# Substitutions in a minibinder against ribosomal-protein-alanine N-acetyltransferase

The target is ribosomal-protein-alanine N-acetyltransferase from a Chloroflexota bacterium.

Target sequence: MTPRLLLRPMTLNDLDDVANLDGRAFGESGWSRRYFEGELTQSPISIFYVLADAQHRIMGYFGTWHVVDQLHLCTFAVDPDLQGHGFGALLLGCVIRLAQRLGCQLIQLEVRESNAVARSLYRSRGFTEEAIRPNLYANPREDGVLMGMPTPEQPQRLDRSSWSRFDARWPAGLMLRWDDRRGQLEERWPVR

Starting binder sequence: MTIEELYNKLEELAEKKDESDAEEFNDLLGQLVEKMEKIPSDLISDVMDGVFEVKFAFFPRHL

The two are predicted to dock like this:
Amino acid sequence: MTPRLLLRPMTLNDLDDVANLDGRAFGESGWSRRYFEGELTQSPISIFYVLADAQHRIMGYFGTWHVVDQLHLCTFAVDPDLQGHGFGALLLGCVIRLAQRLGCQLIQLEVRESNAVARSLYRSRGFTEEAIRPNLYANPREDGVLMGMPTPEQPQRLDRSSWSRFDARWPAGLMLRWDDRRGQLEERWPVR
Amino acid sequence: MTIEELYNKLEELAEKKDESDAEEFNDLLGQLVEKMEKIPSDLISDVMDGVFEVKFAFFPRHL
């Protein structure tokens, strides 16, 4: 039996699970349930998605801010028990596809200078380091790195190579398609 | 309100960092973005960069 993955808009019903995941991923630097609720119900620019499995468990999420033709990745996490298995790269691929569907020309983010793991992941997916933002972060005080990439014009197949432990049972690559009627990016299995 | 007036007010709220202003902040942000969408992006690029900065300052991802 092959697992199914769904990337769909985050909803209020997800927030207990999302806040729990965020706290496990970021510790004291994480966001509260109340913060996520504000982003979902009050922010005019926020677009937040969850990655869920066939049992509706939240495996990861990302949050973005969309202004005109720019998409800003403001938060992104993978369940710590699932890290190191390619889901981070999958979620970044989904952010890129969201930018394409929105017609964005640029995707940007900031990251702590000390976060070598995240910086390496972003570079591997096409981001380049564009500037240093002095003292952007607090607790502890730290410079931020502004990273960006032009939005690719054509969809790219998501890379399966880092999923070898989860992909052993997949008959073909993971395929994601935008479903306009549902406002969702869904996994589609190849017919083979 | 003009784009400049909206941006300046958002900056003021972001410097104050009072959570009770969150509803006002989001309302003004929505008005600003709506106006920006009607202008060629190369004419408002500095303001677009500033929008992310003021939102990050008001609602910081990590304190």

All structures and changes in binding described here are computed predictions, and none has been checked by experiment.

## Trial 1: Phe59 to Ala

What happens when the binder's loop residue Phe59 shrinks to alanine?

Predicted affinity falls, so the starting design remains the parent sequence, the best so far and the basis of the next trial. Phe59 has no consistent contact with the target, yet the alanine variant cannot be placed reliably. The contacts do not explain this loss.

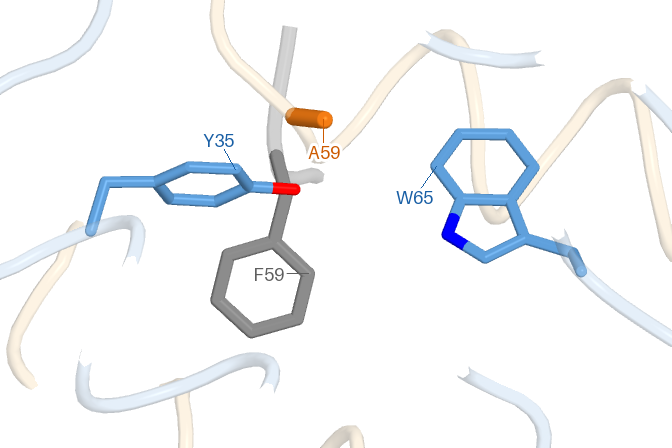
Binder Phe59 to Ala near target Tyr35 and Trp65, with the old side chain gray, the new one orange and target residues blue. Here and below, any dashes link polar atoms that lie close in one sampled model; the text goes by what most predictions agree on, which may be fewer bonds.

## Trial 2: Glu37 to Ile and Val51 to Ala

How does the binder fare with isoleucine for Glu37 in helix 2 and alanine for Val51 in helix 3?

It is predicted to bind far worse, and the pair is dropped. Glu37 only grazes target Val68, as Val51 does target Val67, but the variant has no dependable binding mode. Such light contacts hardly account for the loss, and neither substitution can be singled out.

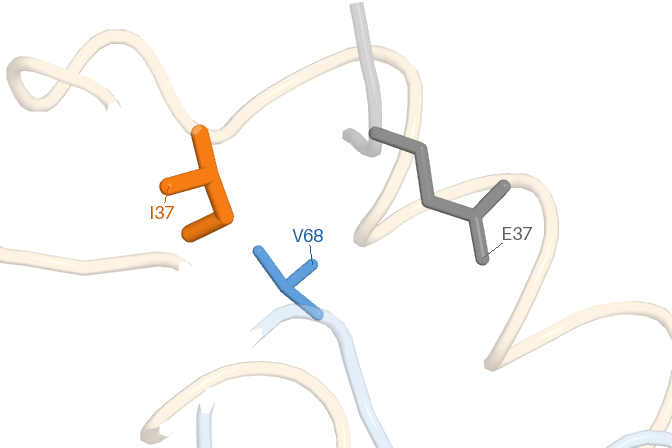
Binder Glu37 to Ile beside target Val68, with the variant overlaid on the earlier pose.

## Trial 3: Asn26 to Met and Asp49 to Tyr

What follows when Asn26 in helix 2 becomes methionine and Asp49 in helix 3 becomes tyrosine?

The pair is predicted to be neutral and is not kept. Met26 retains the packing against target Gln42 and Pro44 and adds Ser43. Where Asp49 brushes target Gln70 and Gln108, Tyr49 rests against target Gln108 and Leu146 and hydrogen-bonds to target Glu110 and Arg133. Binder Met36, however, loses target Val68. Extra contacts need not raise predicted affinity.

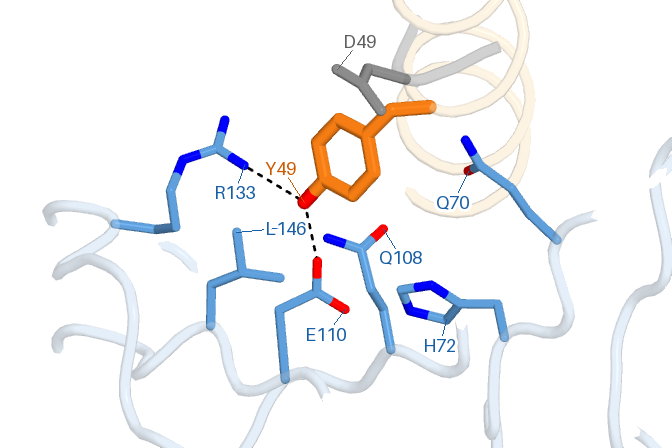
Binder Asp49 to Tyr among target Gln70, Gln108, Glu110, Arg133 and Leu146.

## Trial 4: Met48 to Ser

What does a small, polar serine do in place of Met48 in helix 3?

Predicted affinity falls sharply, and the parent sequence stands. Met48 lies against target Val68 and Gln70, whereas the serine variant yields no convincing complex. Serine is probably too short and polar to cover this partly hydrophobic patch.

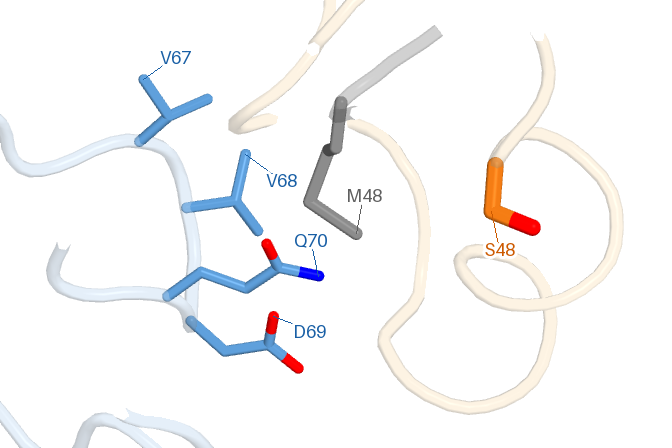
Binder Met48 to Ser near target Val67, Val68 and Gln70, with the variant overlaid on the earlier pose.

## Trial 5: Asn26 to Tyr and Phe52 to Glu

How do tyrosine for Asn26 and glutamate for Phe52 in helix 3 affect the binder?

Together they are predicted to be deleterious and are discarded. Asn26 meets target Gln42 and Pro44, while Phe52 nestles among target Trp65, Val67, Gln70 and His72. The variant's placement is uncertain. A charge in that largely aromatic and hydrophobic site is a plausible cause, though Tyr26 may contribute.

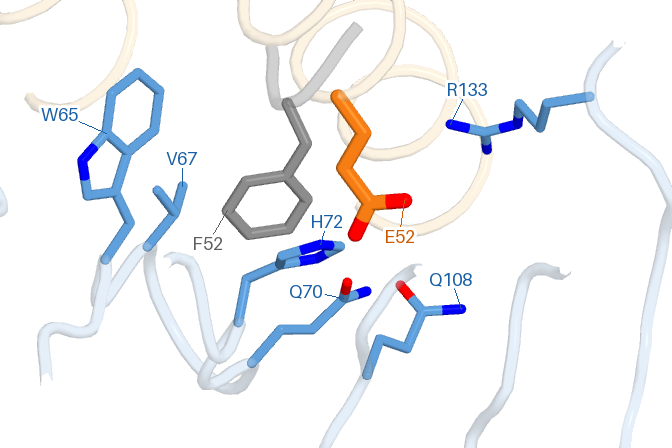
Binder Phe52 to Glu among target Trp65, Val67, Gln70 and His72.

## Trial 6: Asp49 to Glu and Lys55 to Gly

What comes of changing Asp49 to glutamate and Lys55 to glycine, both in helix 3?

Predicted affinity is lower, so neither is retained. Position 49 swaps faint contacts with target Gln70 and Gln108 for one with target Arg133. Lys55 forms a salt bridge with target Glu39 and lies against target Ile45 and Trp65, but glycine only skims that tryptophan. These lost interactions, or glycine's tendency to loosen helices, may explain the result.

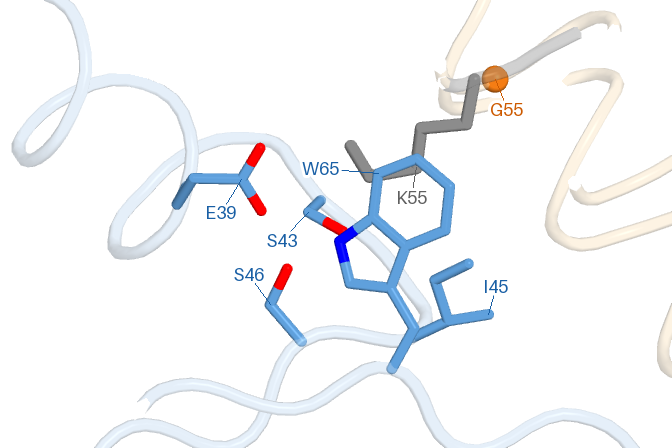
Binder Lys55 to Gly near target Glu39, Ile45 and Trp65.

## Trial 7: Met48 to Ile and Glu53 to Arg

What happens when helix 3 takes isoleucine for Met48 and arginine for Glu53?

Predicted affinity rises greatly, and both enter the parent sequence. Ile48 keeps methionine's contacts with target Val68 and Gln70 and adds Val67, suggesting that a branched hydrophobic side chain suits the paired valines. Glu53 has no stable partner, while Arg53 sits near target Arg133, a pairing of like charges that does not explain a gain. Binder His62 also loses target Phe26. Better packing is the likelier explanation, but the trial isolates neither substitution.

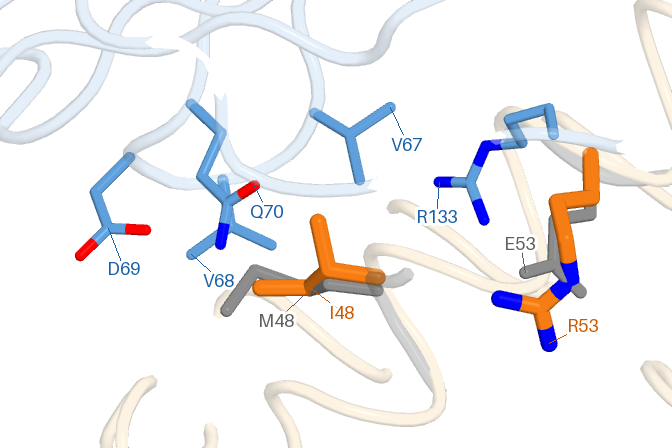
Binder Met48 to Ile and Glu53 to Arg with target Val67, Val68, Gln70 and Arg133.

## Trial 8: Phe52 to Met

How does methionine compare with the ring of Phe52?

Predicted affinity is about the same, and Phe52 stays. Met52 touches the same target residues, Trp65, Val67, Gln70 and His72, so hydrophobic bulk may matter more than aromaticity. Binder Val51 gains contact with target Val67 as binder Val33 loses it, and binder Glu37 leaves target Val68.

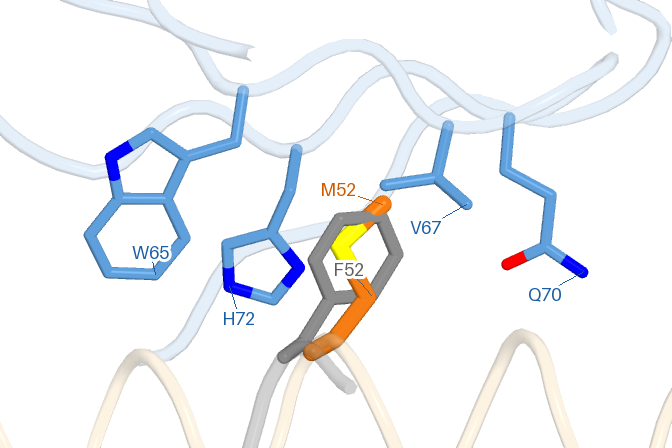
Binder Phe52 to Met among target Trp65, Val67, Gln70 and His72.

## Trial 9: Asp49 to Gln

What is the effect of glutamine in place of Asp49?

The substitution is predicted to be beneficial and joins the parent sequence. Asp49 scarcely reaches target Gln108, whereas Gln49 hydrogen-bonds to target Gln70 and Gln108, although binder Glu37 loses its packing with target Val68. A longer, neutral side chain that both donates and accepts hydrogen bonds seems to suit these glutamines.

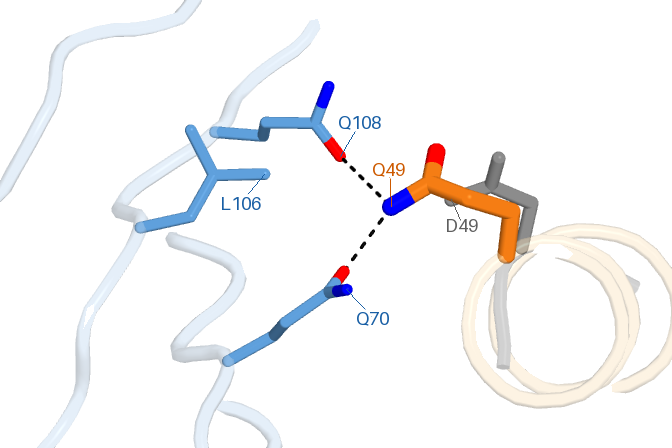
Binder Asp49 to Gln near target Gln70, Leu106 and Gln108.

## Trial 10: Leu29 to Tyr

How does the design respond when Leu29 in helix 2 becomes tyrosine?

It is predicted to bind much worse, so leucine remains. Leu29 sits against target Pro44 and Ile45, and with tyrosine no reliable bound arrangement emerges. The larger, hydroxyl-bearing ring may fit this nonpolar surface poorly.

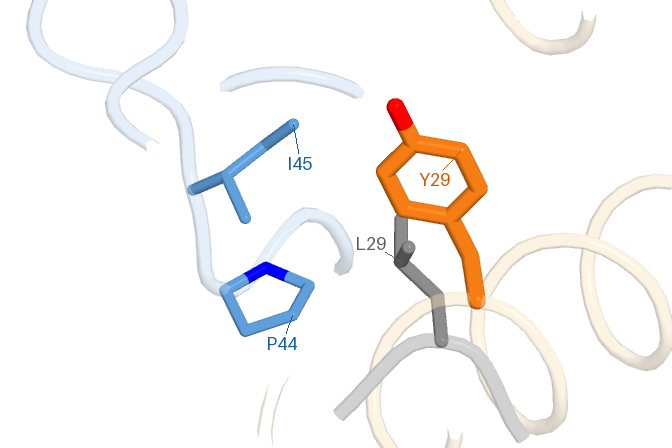
Binder Leu29 to Tyr beside target Pro44 and Ile45.

## Trial 11: Phe52 to Glu and His62 to Lys

What results from pairing glutamate for Phe52 with lysine for the loop residue His62?

Predicted affinity is far lower, and the parent sequence is unchanged. Glu52 keeps target Trp65 and His72, loses target Val67 and Gln70, and lies near the similarly negative target Glu110. Lys62 keeps target Ser29 but loses Tyr137. Binder Gln49 loses its hydrogen bonds, while binder Val51 and Arg53 gain packing with target Val67 and Arg133, respectively. As in trial 5, glutamate looks unsuitable at position 52, though neither trial tests it alone.

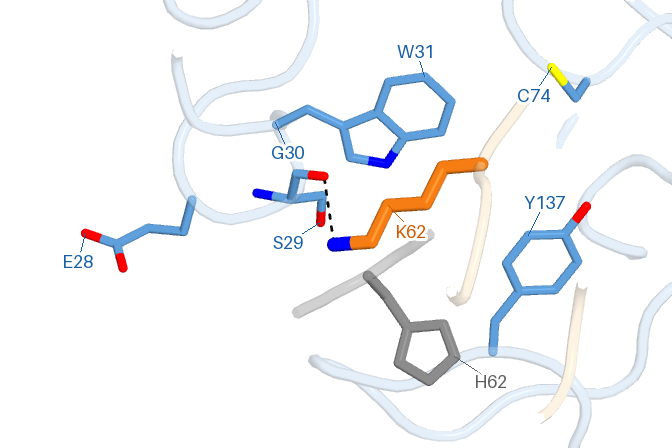
Binder His62 to Lys near target Ser29 and Tyr137, with the old binder overlaid on the new pose.

## Trial 12: Glu19 to Val

What changes when valine replaces Glu19 in helix 2?

The substitution is predicted to be neutral, and Glu19 is retained. Its salt bridge with target Arg34 disappears, and valine finds no lasting contact. The bridge apparently contributes little, perhaps because water competes for both charges.

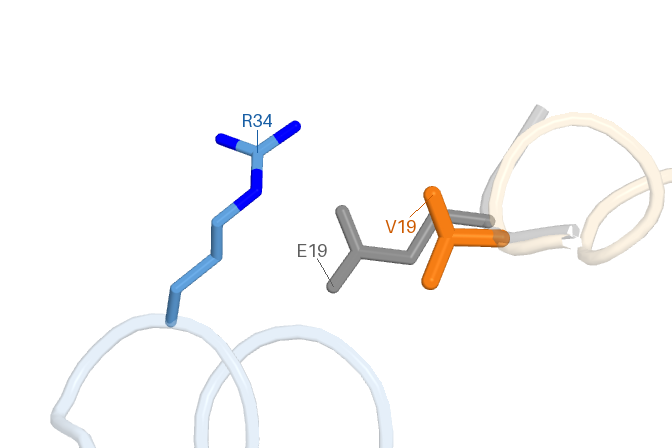
Binder Glu19 to Val beside target Arg34.

## Trial 13: Phe52 to His and Phe59 to Leu

How does the binder do with histidine for Phe52 and leucine for Phe59?

It is predicted to bind worse, and both are set aside. His52 holds target Val67, Gln70 and His72 but loses Trp65. Phe59, which now rests on target Tyr35, gives way to a leucine against target Trp31 and Trp65. Binder Val51 and Phe56 gain target Val67 and Tyr137, respectively. The more polar histidine may fill its site less well, but either substitution could be responsible.

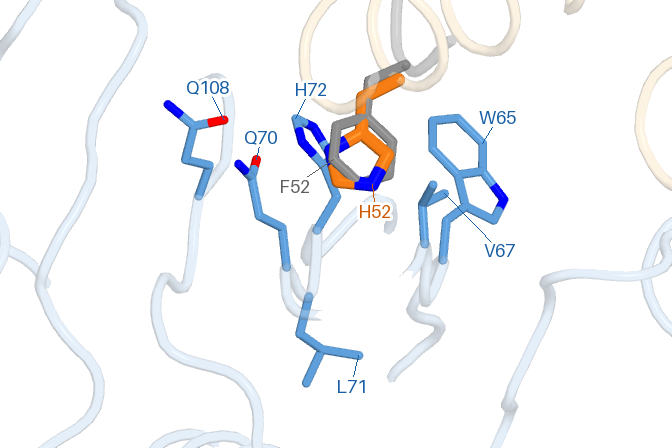
Binder Phe52 to His among target Trp65, Val67, Gln70 and His72.

## Trial 14: His62 to Asn

What does asparagine do in place of His62?

Predicted affinity hardly moves, so histidine stays. His62 leans on target Ser29 and Tyr137, while Asn62 only brushes target Ser29 and Gly30. The histidine's packing therefore appears dispensable.

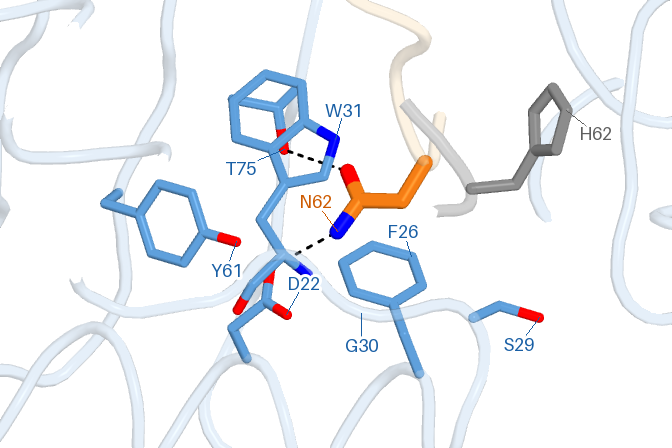
Binder His62 to Asn near target Ser29 and Gly30, with the old binder overlaid on the new pose.

## Trial 15: Lys55 to Ala and His62 to Phe

What follows when Lys55 becomes alanine and His62 becomes phenylalanine?

The combination is predicted to be deleterious and is not carried forward. Ala55 still touches target Trp65 but gives up the salt bridge to target Glu39, a hydrogen bond to target Ser43 and packing with target Ile45. Phe62 keeps target Ser29 and trades target Tyr137 for Gly30. Together with trial 6, this suggests that the lysine matters, although it is never replaced alone.

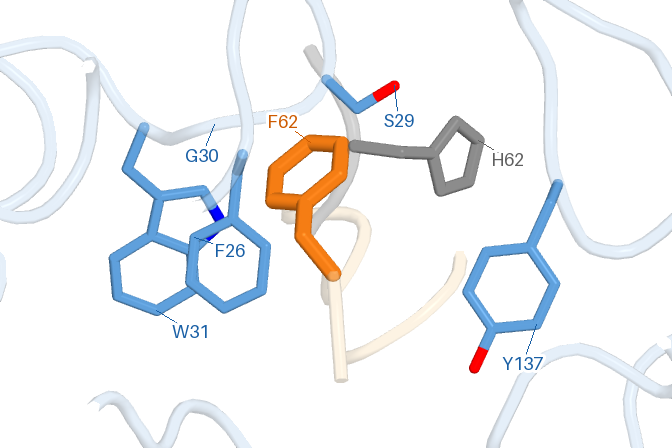
Binder His62 to Phe near target Ser29, Gly30 and Tyr137, with the old binder overlaid on the new pose.

## Trial 16: Phe56 to Leu and Leu63 to Gln

What happens with leucine for Phe56 in helix 3 and glutamine for Leu63 at the binder's tip?

Predicted affinity is higher, and both pass into the parent sequence. Leu56 keeps target Trp65 but loses Glu110 and Leu136, and binder Lys55 loses its hydrogen bond to target Ser43. Leu63 has no regular partner, whereas Gln63 hydrogen-bonds to target Asp22 and Thr75 and settles against target Phe26 and Trp31. This new anchor may outweigh the losses, though the two substitutions' effects cannot be separated.

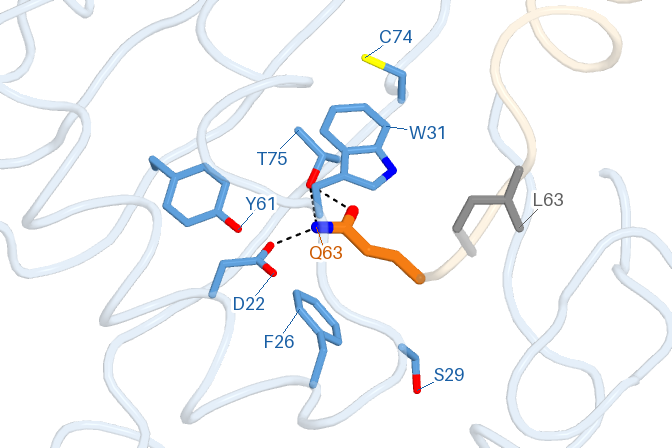
Binder Leu63 to Gln among target Asp22, Phe26, Trp31 and Thr75, with the old binder overlaid on the new pose.

## Met48 to Ile, Asp49 to Gln, Glu53 to Arg, Phe56 to Leu and Leu63 to Gln

The best design combines the substitutions from trials 7, 9 and 16. It is predicted to bind far better than the start, with a confidently modelled interface.

Final binder sequence: MTIEELYNKLEELAEKKDESDAEEFNDLLGQLVEKMEKIPSDLISDVIQGVFRVKLAFFPRHQ

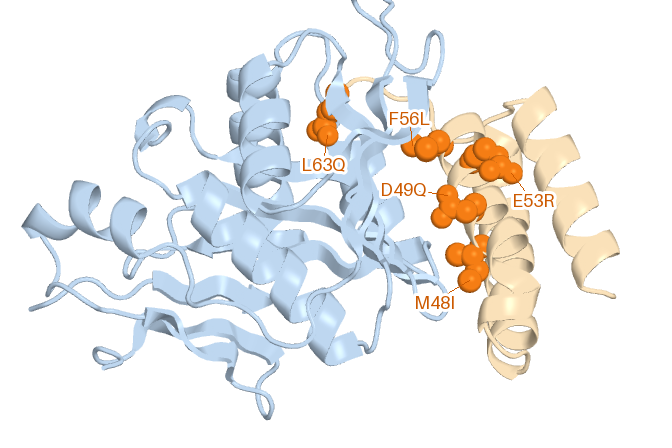
The final complex, with the target pale blue, the binder pale orange and side chains that differ from the start as orange spheres.

The predictions favor a hydrophobic center on the binder: isoleucine at 48 against target Val67 and Val68, phenylalanine or methionine at 52 against target Trp65 and His72, and leucine at 29 against target Pro44 and Ile45. Around it they favor well-matched polar groups: glutamine at 49 for target Gln70 and Gln108, lysine at 55 for target Glu39, and glutamine at 63 for target Asp22 and Thr75. Support for Ile48, Lys55 and Gln63 comes only from paired substitutions, as does that for Arg53 and Leu56.

Binder positions 19 and 62 appear more tolerant. The predictions argue against serine at 48, tyrosine at 29 and alanine at 59 and, less directly, against an acidic or polar residue at 52 or a very small one at 55.